A nanobody against a Bacillota phosphatase-domain protein

The site posed a problem of mixed chemistry: a binder had to cover nonpolar side chains on strands, a loop and helices while accommodating the lysine, glutamate and glutamine residues among them. The target was a tyrosine-specific protein phosphatase domain-containing protein from Bacillota.

The target sequence, possibly one domain of the protein: MFEPQWVIPGVLARSARPGRALGPYAEAPREEVDSWLAVLKEMGIRSIICLLDDKHLCLYKDLPEGLVEYYRACGFNAAHIMVRDPVLGGVVTDEALQKVWMAYQEMPKPVLIHCSAGRDRTGKAIDYILKMMERKQQKQ

The starting nanobody: QLQLVESGGGLVQAGGSLRLSCTASGSALFMGWFRQGPGKEREFVAVILFSDGSAYYVDSVKGRFTISRDNAKNTLYLQMNSLKSEDTAVYYCAAETISNGRKFYWGKGTRVTVSS

Modelled complex:
Amino acid sequence: MFEPQWVIPGVLARSARPGRALGPYAEAPREEVDSWLAVLKEMGIRSIICLLDDKHLCLYKDLPEGLVEYYRACGFNAAHIMVRDPVLGGVVTDEALQKVWMAYQEMPKPVLIHCSAGRDRTGKAIDYILKMMERKQQKQ
Amino acid sequence: QLQLVESGGGLVQAGGSLRLSCTASGSALFMGWFRQGPGKEREFVAVILFSDGSAYYVDSVKGRFTISRDNAKNTLYLQMNSLKSEDTAVYYCAAETISNGRKFYWGKGTRVTVSS
Repeated sequence: MFEPQWVIPGVLARSARPGRALGPYAEAPREEVDSWLAVLKEMGIRSIICLLDDKHLCLYKDLPEGLVEYYRACGFNAAHIMVRDPVLGGVVTDEALQKVWMAYQEMPKPVLIHCSAGRDRTGKAIDYILKMMERKQQKQ
Repeated sequence: QLQLVESGGGLVQAGGSLRLSCTASGSALFMGWFRQGPGKEREFVAVILFSDGSAYYVDSVKGRFTISRDNAKNTLYLQMNSLKSEDTAVYYCAAETISNGRKFYWGKGTRVTVSS
């Protein structure tokens, strides 16, 4: 699982979901989300891309507006691009990756991307962003 | 192996200006500047993305520092204006490539001293 960390300093970061250290399917109290958001604020993160599916989103029962709306209420720009957990047979589709790329380009930087552990779905999203950045560089 | 060579450091009075240069031996996905002040940890200063030329800065230098590049010369610049004593540090050029895996490279650093 990934603590909040830079992929590109000052621009792009990655993380596990708030409360993941309690367990892969553990409910996360508001305090865990608030602590995690405080770290993001210290990093200067402006935007969050959440890749969680409904199974993980239901773990935030202390947040009646839901996790992604809570990010917005706390002053972050937020996008939810759902990717089903690969453990449950989900596949990161080209459509989802294209949505991530478009959101990344439009959102205020720095942008943080997370899934559950911050490894598989987030890793694919990051690799796609880096590849698309490389393609843009080569056209210059 | 990407090599980065910084230059342009020196002694300058508060309120003065200085321009740092960094020559890269090859291509990068992005390049940037970090600094390490006396008794402090290395901190991010500025980055420029080669994909679209966009630049990003730590808040303490916004409006005073400008990062730029000369693609033809593989050279990164940091124009530092309105220098403060807090800007005293060793400045490091940094770059990351995606070719042959993701690798992050550092220069040897160039010292900037801002006197009051």

However plausible they seem, all structures and binding effects here were computed, and none was measured. Numbering runs sequentially along each chain and follows no antibody scheme. Each candidate was built on the best design so far, the incumbent, and compared with it.

The first candidate was S51F. The binder's Ser51 lay against target Met133 and made a backbone hydrogen bond to Gln140. Predicted affinity rose, and this became the incumbent. Phe51 kept both contacts and also reached the target's Trp101, Lys136 and Gln137, suggesting that the ring covered helical surface that serine had left open.

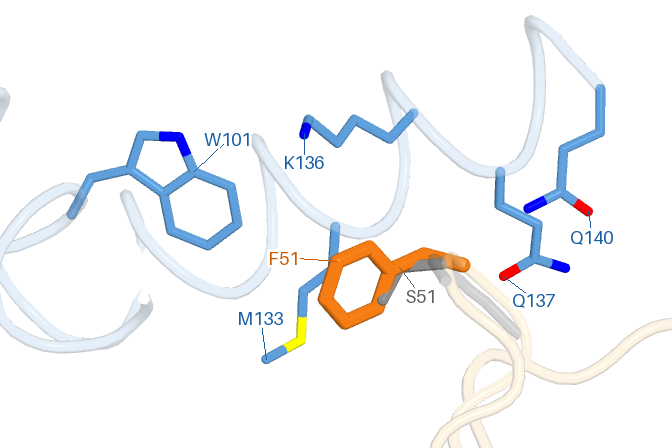
S51F beside target Trp101, Met133, Lys136, Gln137 and Gln140, with the old side chain gray, the new one orange and target residues blue. The close-ups each come from a single predicted structure, whose polar contacts are dashed; some don't hold up in repeat predictions, and the text doesn't count them.

In L29W+D52K, the substitutions replaced a leucine resting on target Leu130, Met133 and Glu134, and an aspartate that only grazed Gln140. Predicted affinity fell sharply. No reliable binding arrangement emerged, so crowding by tryptophan and the reversal of charge both remained possible causes.

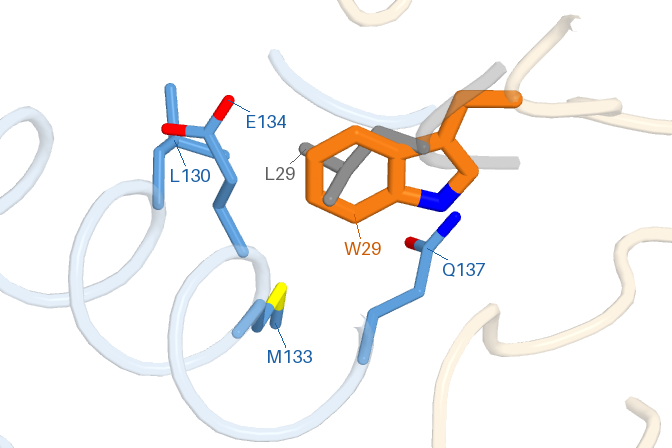
L29W overlaid on the incumbent's pose, with target Leu130, Met133, Glu134 and Gln137.

Next came F50Y+Y56E. The binder's Phe50 touched target Gln137 and bonded through its backbone to Gln140, while Tyr56 lay against target Val11 and Lys109. There was a large fall in predicted affinity, and the nanobody could not be placed with confidence. Glutamate may have been a poor cover for valine despite the nearby lysine, but neither substitution was tested alone.

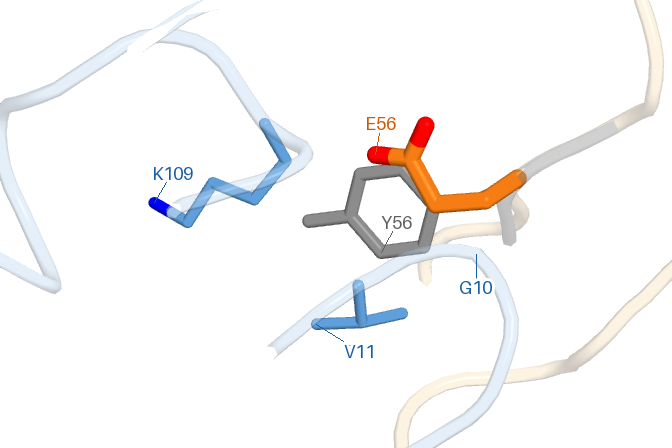
Y56E overlaid on the incumbent's pose, with target Gly10, Val11 and Lys109.

The candidate F30I+F51Y altered two rings: Phe30, which covered target Ile8 and Pro9, and Phe51, which sat among target Trp101, Met133, Lys136 and Gln137. The pair raised predicted affinity and was carried forward. Tyr51 retained the old contacts, whereas Ile30 touched only Ile8, and the binder's Phe104 lost a contact with Pro9. These contacts did not explain the gain, and neither substitution could take sole credit.

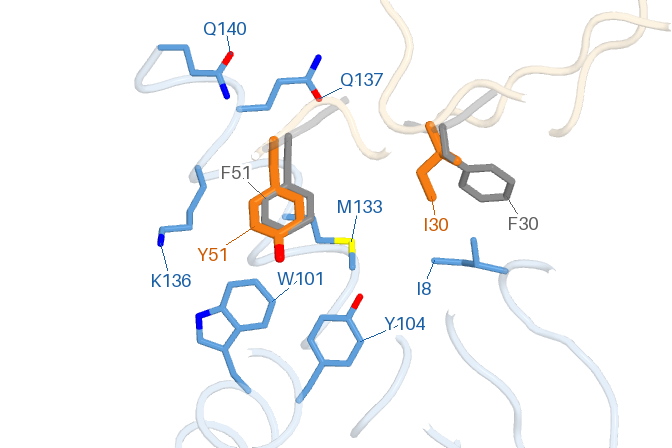
F30I+F51Y with target Ile8, Trp101, Tyr104, Met133, Lys136, Gln137 and Gln140.

I30W then replaced the isoleucine that touched target Ile8. Predicted affinity rose, giving an incumbent with Trp30 and Tyr51. Tryptophan spanned both Ile8 and Pro9, and the binder's Leu49 now met Ile8 too. The broad indole probably covered this nonpolar patch more fully than isoleucine had.

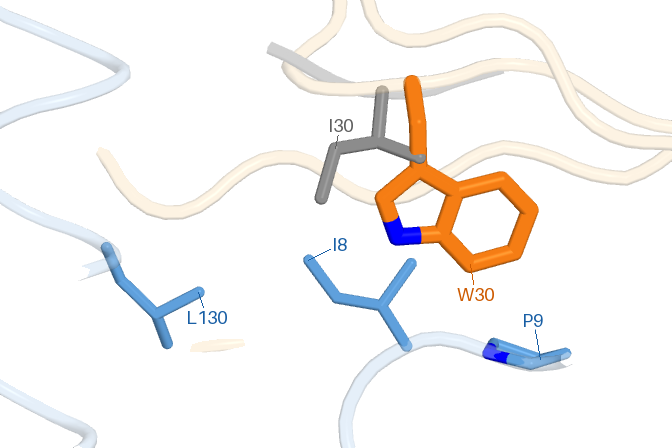
I30W with target Ile8, Pro9 and Leu130.

A28K+D52S changed an alanine whose backbone bonded to target Gln137, along with the aspartate at the fringe of Gln140. Predicted affinity fell steeply. Lys28 preserved the bond, but Ser52 had no lasting contact, and the binder's Leu29, Phe50 and Ile98 lost contact with target Glu134, Gln137 and Leu130, respectively. Such scattered losses suggested that one or both substitutions had shifted how the nanobody sat.

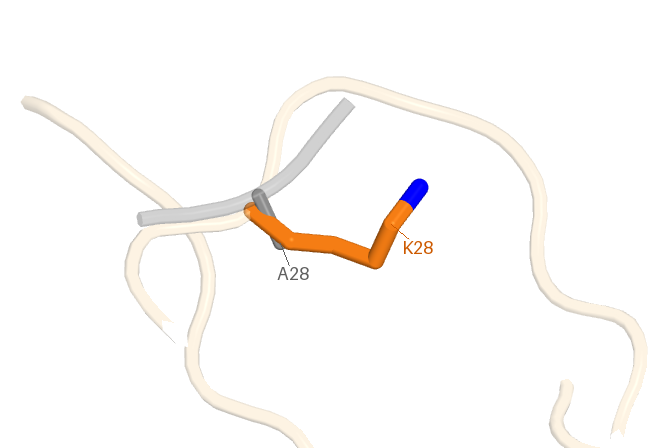
A28K, with no target residue near enough to be drawn.

With V47M, the residue replaced was a valine that just brushed target Pro9 and Val11. Predicted affinity fell. Met47 settled against Val11 and the binder's Leu49 reached target Met133, but Leu29 lost target Glu134. The longer side chain may have gained its local contact at the expense of the fit elsewhere.

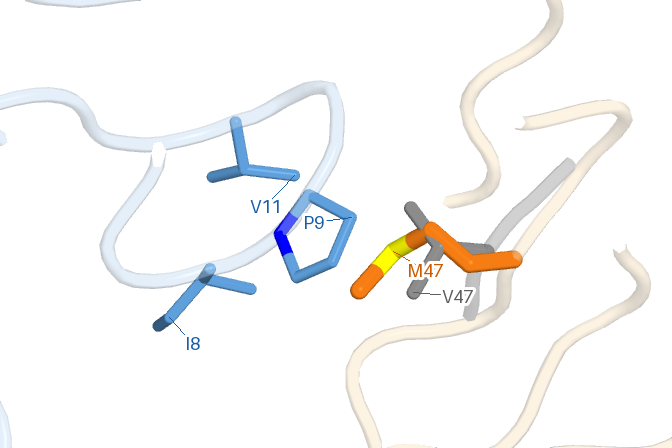
V47M with target Ile8, Pro9 and Val11.

F50V+Y51N exchanged the adjacent rings, Phe50 on target Gln137 and Tyr51 on the helical patch around Trp101 and Met133. The result was a fall in predicted affinity. Val50 still touched Gln137 but lacked the backbone bond to Gln140, and Asn51 no longer reached Trp101 or Lys136. Reduced coverage at position 51 was a plausible cause, though not an isolated one.

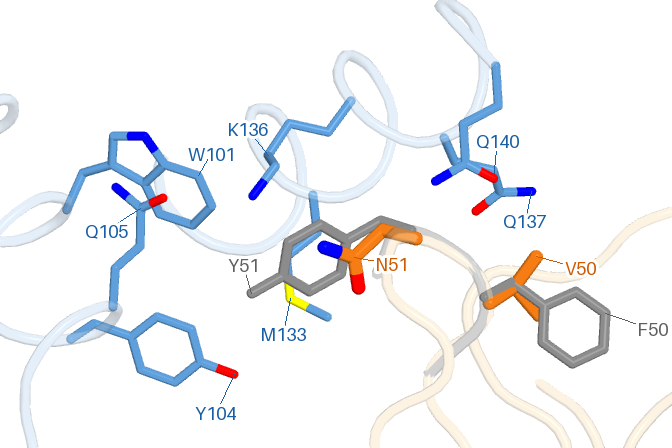
F50V+Y51N with target Trp101, Tyr104, Gln105, Met133, Lys136, Gln137 and Gln140.

In W30Y+I98Y, tyrosines replaced the tryptophan over target Ile8 and Pro9 and the isoleucine against Leu130 and Glu134. Predicted affinity fell. Both tyrosines kept the old partners, and Tyr98 added target Lys131 and hydrogen bonds to Asp127. The binder's Ser99 also bonded to Glu134, but its Arg102 lost a bond to the backbone of target Val7. The new polar contacts perhaps failed to repay that loss, the smaller ring at position 30, or the cost of displacing water.

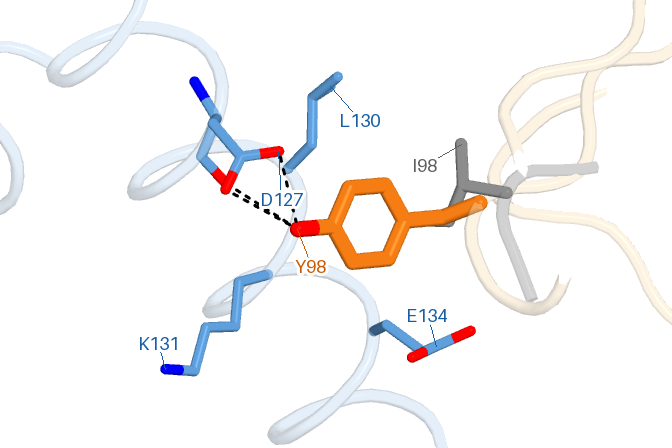
I98Y with target Asp127, Leu130, Lys131 and Glu134.

F50S+Y51V returned to the rings lying on target Gln137 and the helical patch, and predicted affinity fell below the incumbent's. Ser50 touched Gln137 without bonding to Gln140, while Val51 kept Met133 and Lys136 but gave up Trp101 and Gln137. Nonpolar character without reach seemed insufficient at position 51, although Ser50 may have contributed.

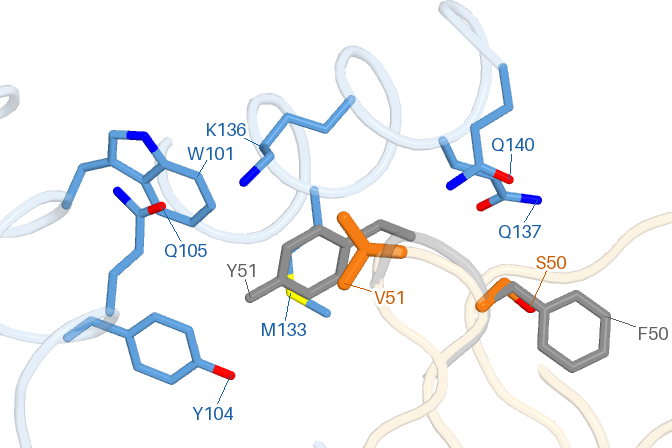
F50S+Y51V with target Trp101, Tyr104, Gln105, Met133, Lys136, Gln137 and Gln140.

L49Y replaced a leucine in contact with target Ile8 and Val11. This single substitution brought a steep fall in predicted affinity and left no trustworthy model of the complex. The space beside these strand residues was probably too tight or too nonpolar for a ring bearing a hydroxyl.

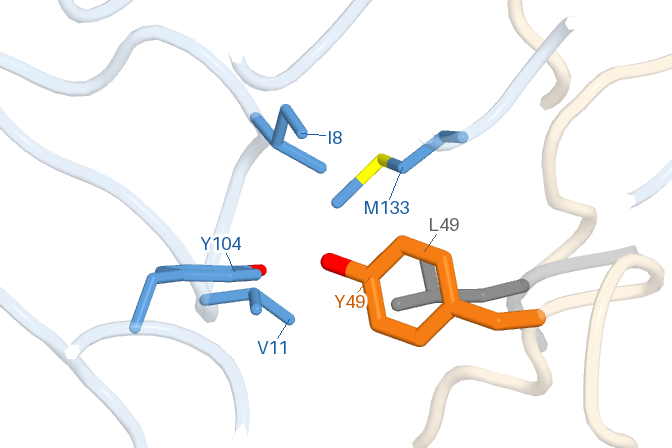
L49Y overlaid on the incumbent's pose, with target Ile8, Val11, Tyr104 and Met133.

S27T added a methyl group to a serine in marginal contact with target Gln137. Predicted affinity held about level, and the incumbent stayed. Thr27 formed a hydrogen bond to Gln137, which may have been worth little more than the bonds to water it replaced.

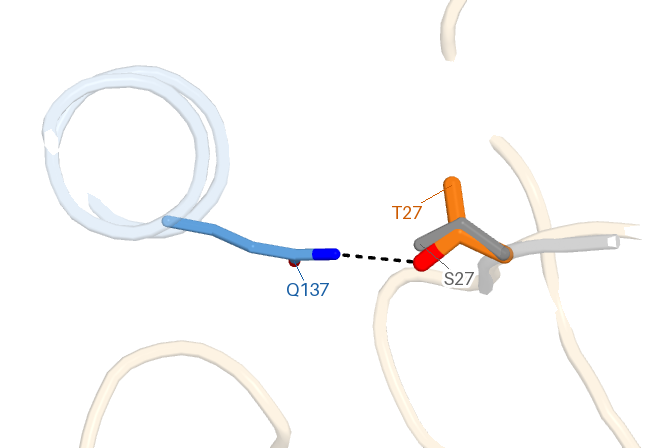
S27T with target Gln137.

R102P replaced the arginine that bonded to the backbone of target Val7 and leaned on Leu130. Predicted affinity fell a long way. Pro102 made no stable contact, and the binder's Leu29 lost target Glu134, although Phe104 regained target Pro9. Proline cannot donate a hydrogen bond, and its constrained backbone may also have reshaped the binder's loop.

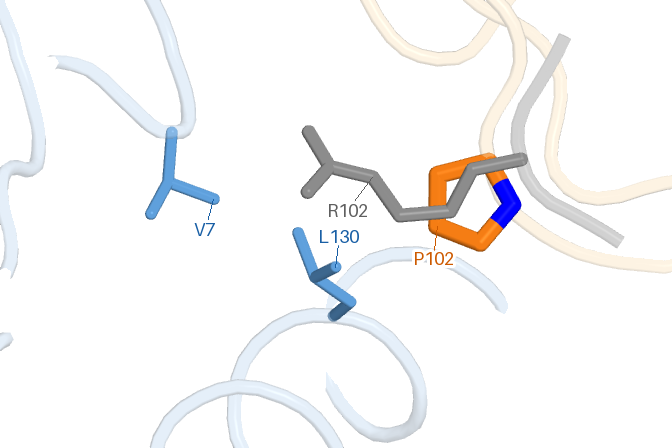
R102P with target Val7 and Leu130.

The candidate W30F+F50L changed the tryptophan on target Ile8 and Pro9 and the phenylalanine engaging Gln137 and Gln140. Its predicted affinity fell. Phe30 kept both partners, but Leu50 only skimmed the two glutamines. Either the smaller ring or the looser contact at position 50 could have been responsible.

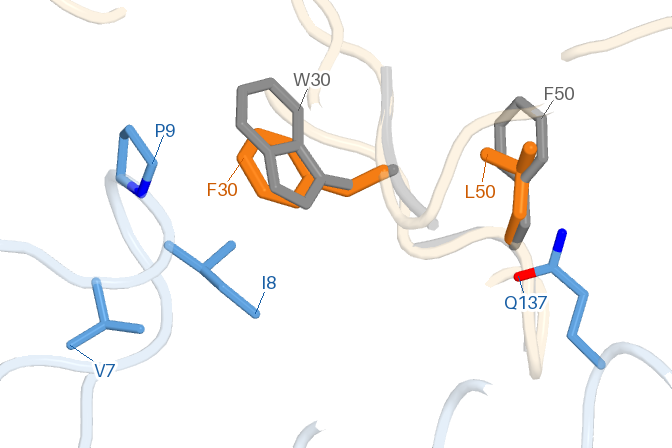
W30F+F50L with target Val7, Ile8, Pro9 and Gln137.

W30F+L49T altered two residues that together covered target Ile8, Pro9 and Val11. The fall in predicted affinity was large, with no dependable bound arrangement. Short, polar threonine probably served this patch poorly, in keeping with a preference for leucine at position 49, though its effect was not separated from that of Phe30.

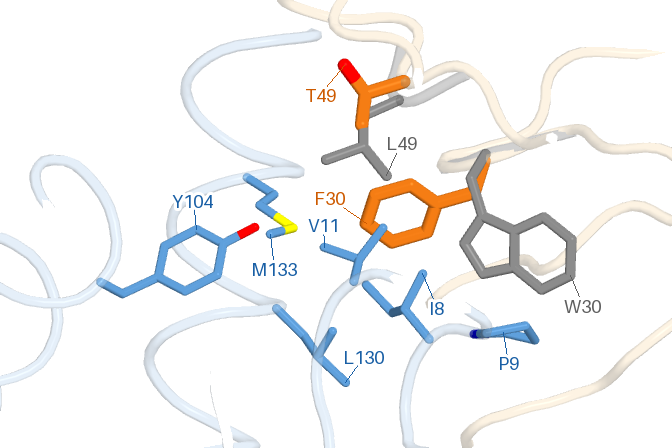
W30F+L49T overlaid on the incumbent's pose, with target Ile8, Pro9, Val11, Tyr104, Leu130 and Met133.

V47W+D52Q involved two lightly engaged residues, the valine near target Pro9 and Val11 and the aspartate near Gln140. Predicted affinity fell heavily, and the nanobody's placement was uncertain. As with methionine, extra bulk at position 47 may have disturbed the fit. The loss of Asp52, shared with two other steep falls, offered another explanation.

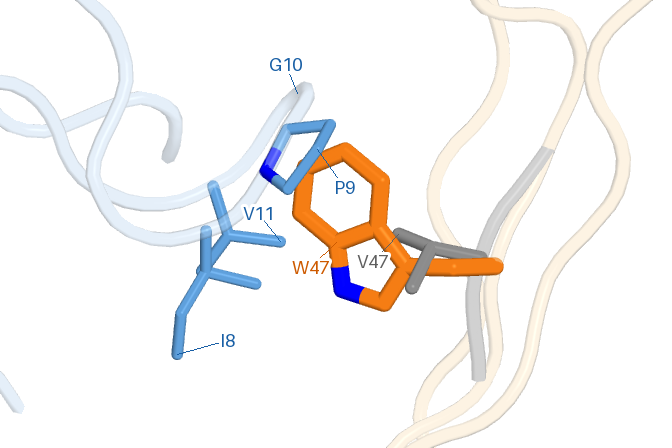
V47W overlaid on the incumbent's pose, with target Ile8, Pro9, Gly10 and Val11.

F50T changed only the phenylalanine that lay on target Gln137 and bonded through its backbone to Gln140. Predicted affinity was essentially unchanged, so Phe50 was retained. Thr50 touched Gln137 without making that bond. Both ring and bond thus appeared dispensable, which pointed toward the partner substitutions in earlier pairs without proving them responsible.

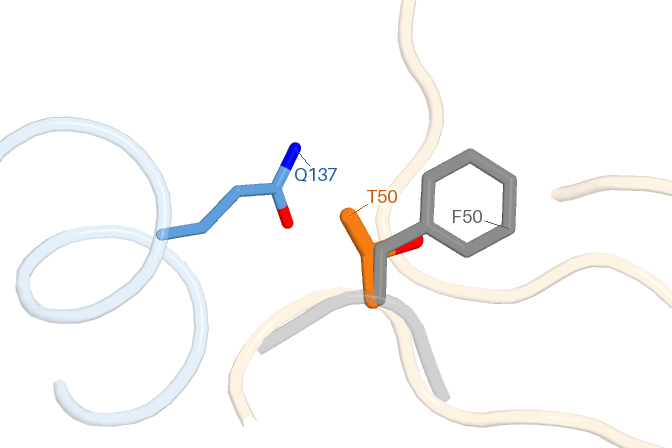
F50T with target Gln137.

Y51W enlarged the ring lying among target Trp101, Met133, Lys136 and Gln137. Predicted affinity stayed about the same, and the incumbent kept its place. Trp51 preserved those contacts and the backbone bond to Gln140, and added target Gln105. Tyrosine apparently already covered most of the useful surface.

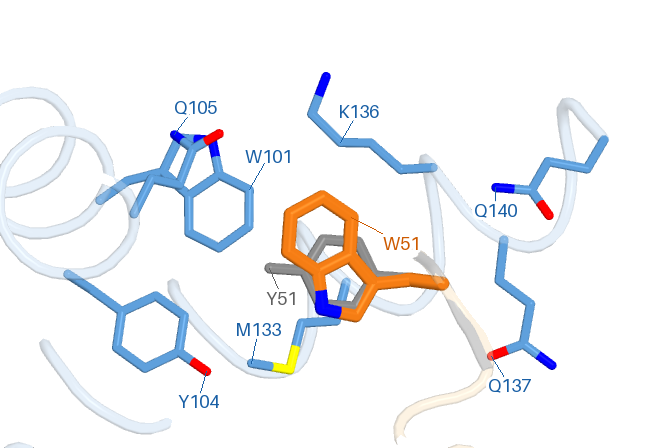
Y51W with target Trp101, Tyr104, Gln105, Met133, Lys136, Gln137 and Gln140.

The best design of the series therefore differed from the start by F30W+S51Y. Its predicted affinity was far higher, and its interface was modelled with confidence.

Its sequence: QLQLVESGGGLVQAGGSLRLSCTASGSALWMGWFRQGPGKEREFVAVILFYDGSAYYVDSVKGRFTISRDNAKNTLYLQMNSLKSEDTAVYYCAAETISNGRKFYWGKGTRVTVSS

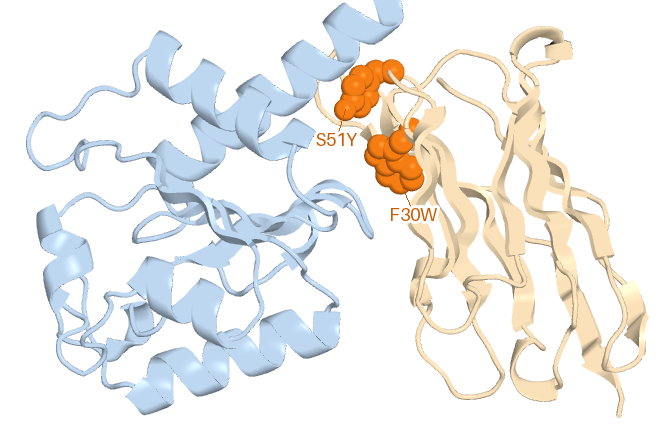
The whole final complex, with the target pale blue, the binder pale orange and the side chains that differ from the start as orange spheres.

For this target, the predictions favored aromatic cover on two patches. At binder position 51, a ring reached across target Trp101, Met133, Lys136 and Gln137, with phenylalanine ahead of serine and tryptophan about equal to tyrosine. At position 30, tryptophan over target Ile8 and Pro9 outperformed isoleucine. The predictions also favored keeping the binder's nonpolar Leu49 against the strand residues, a small Val47 nearby, and Arg102 bonded to the target's backbone. Binder Leu29, Asp52, Tyr56 and Ile98 seemed worth preserving, though only on the evidence of paired substitutions, while positions 27 and 50 tolerated threonine.

The changes to avoid were extra bulk at positions 47 and 49, proline at 102, and probably small side chains at 51 or a polar one at 49. Added hydrogen bonds were no guarantee of higher predicted affinity, which appeared to depend more on how well the nonpolar surfaces fitted together.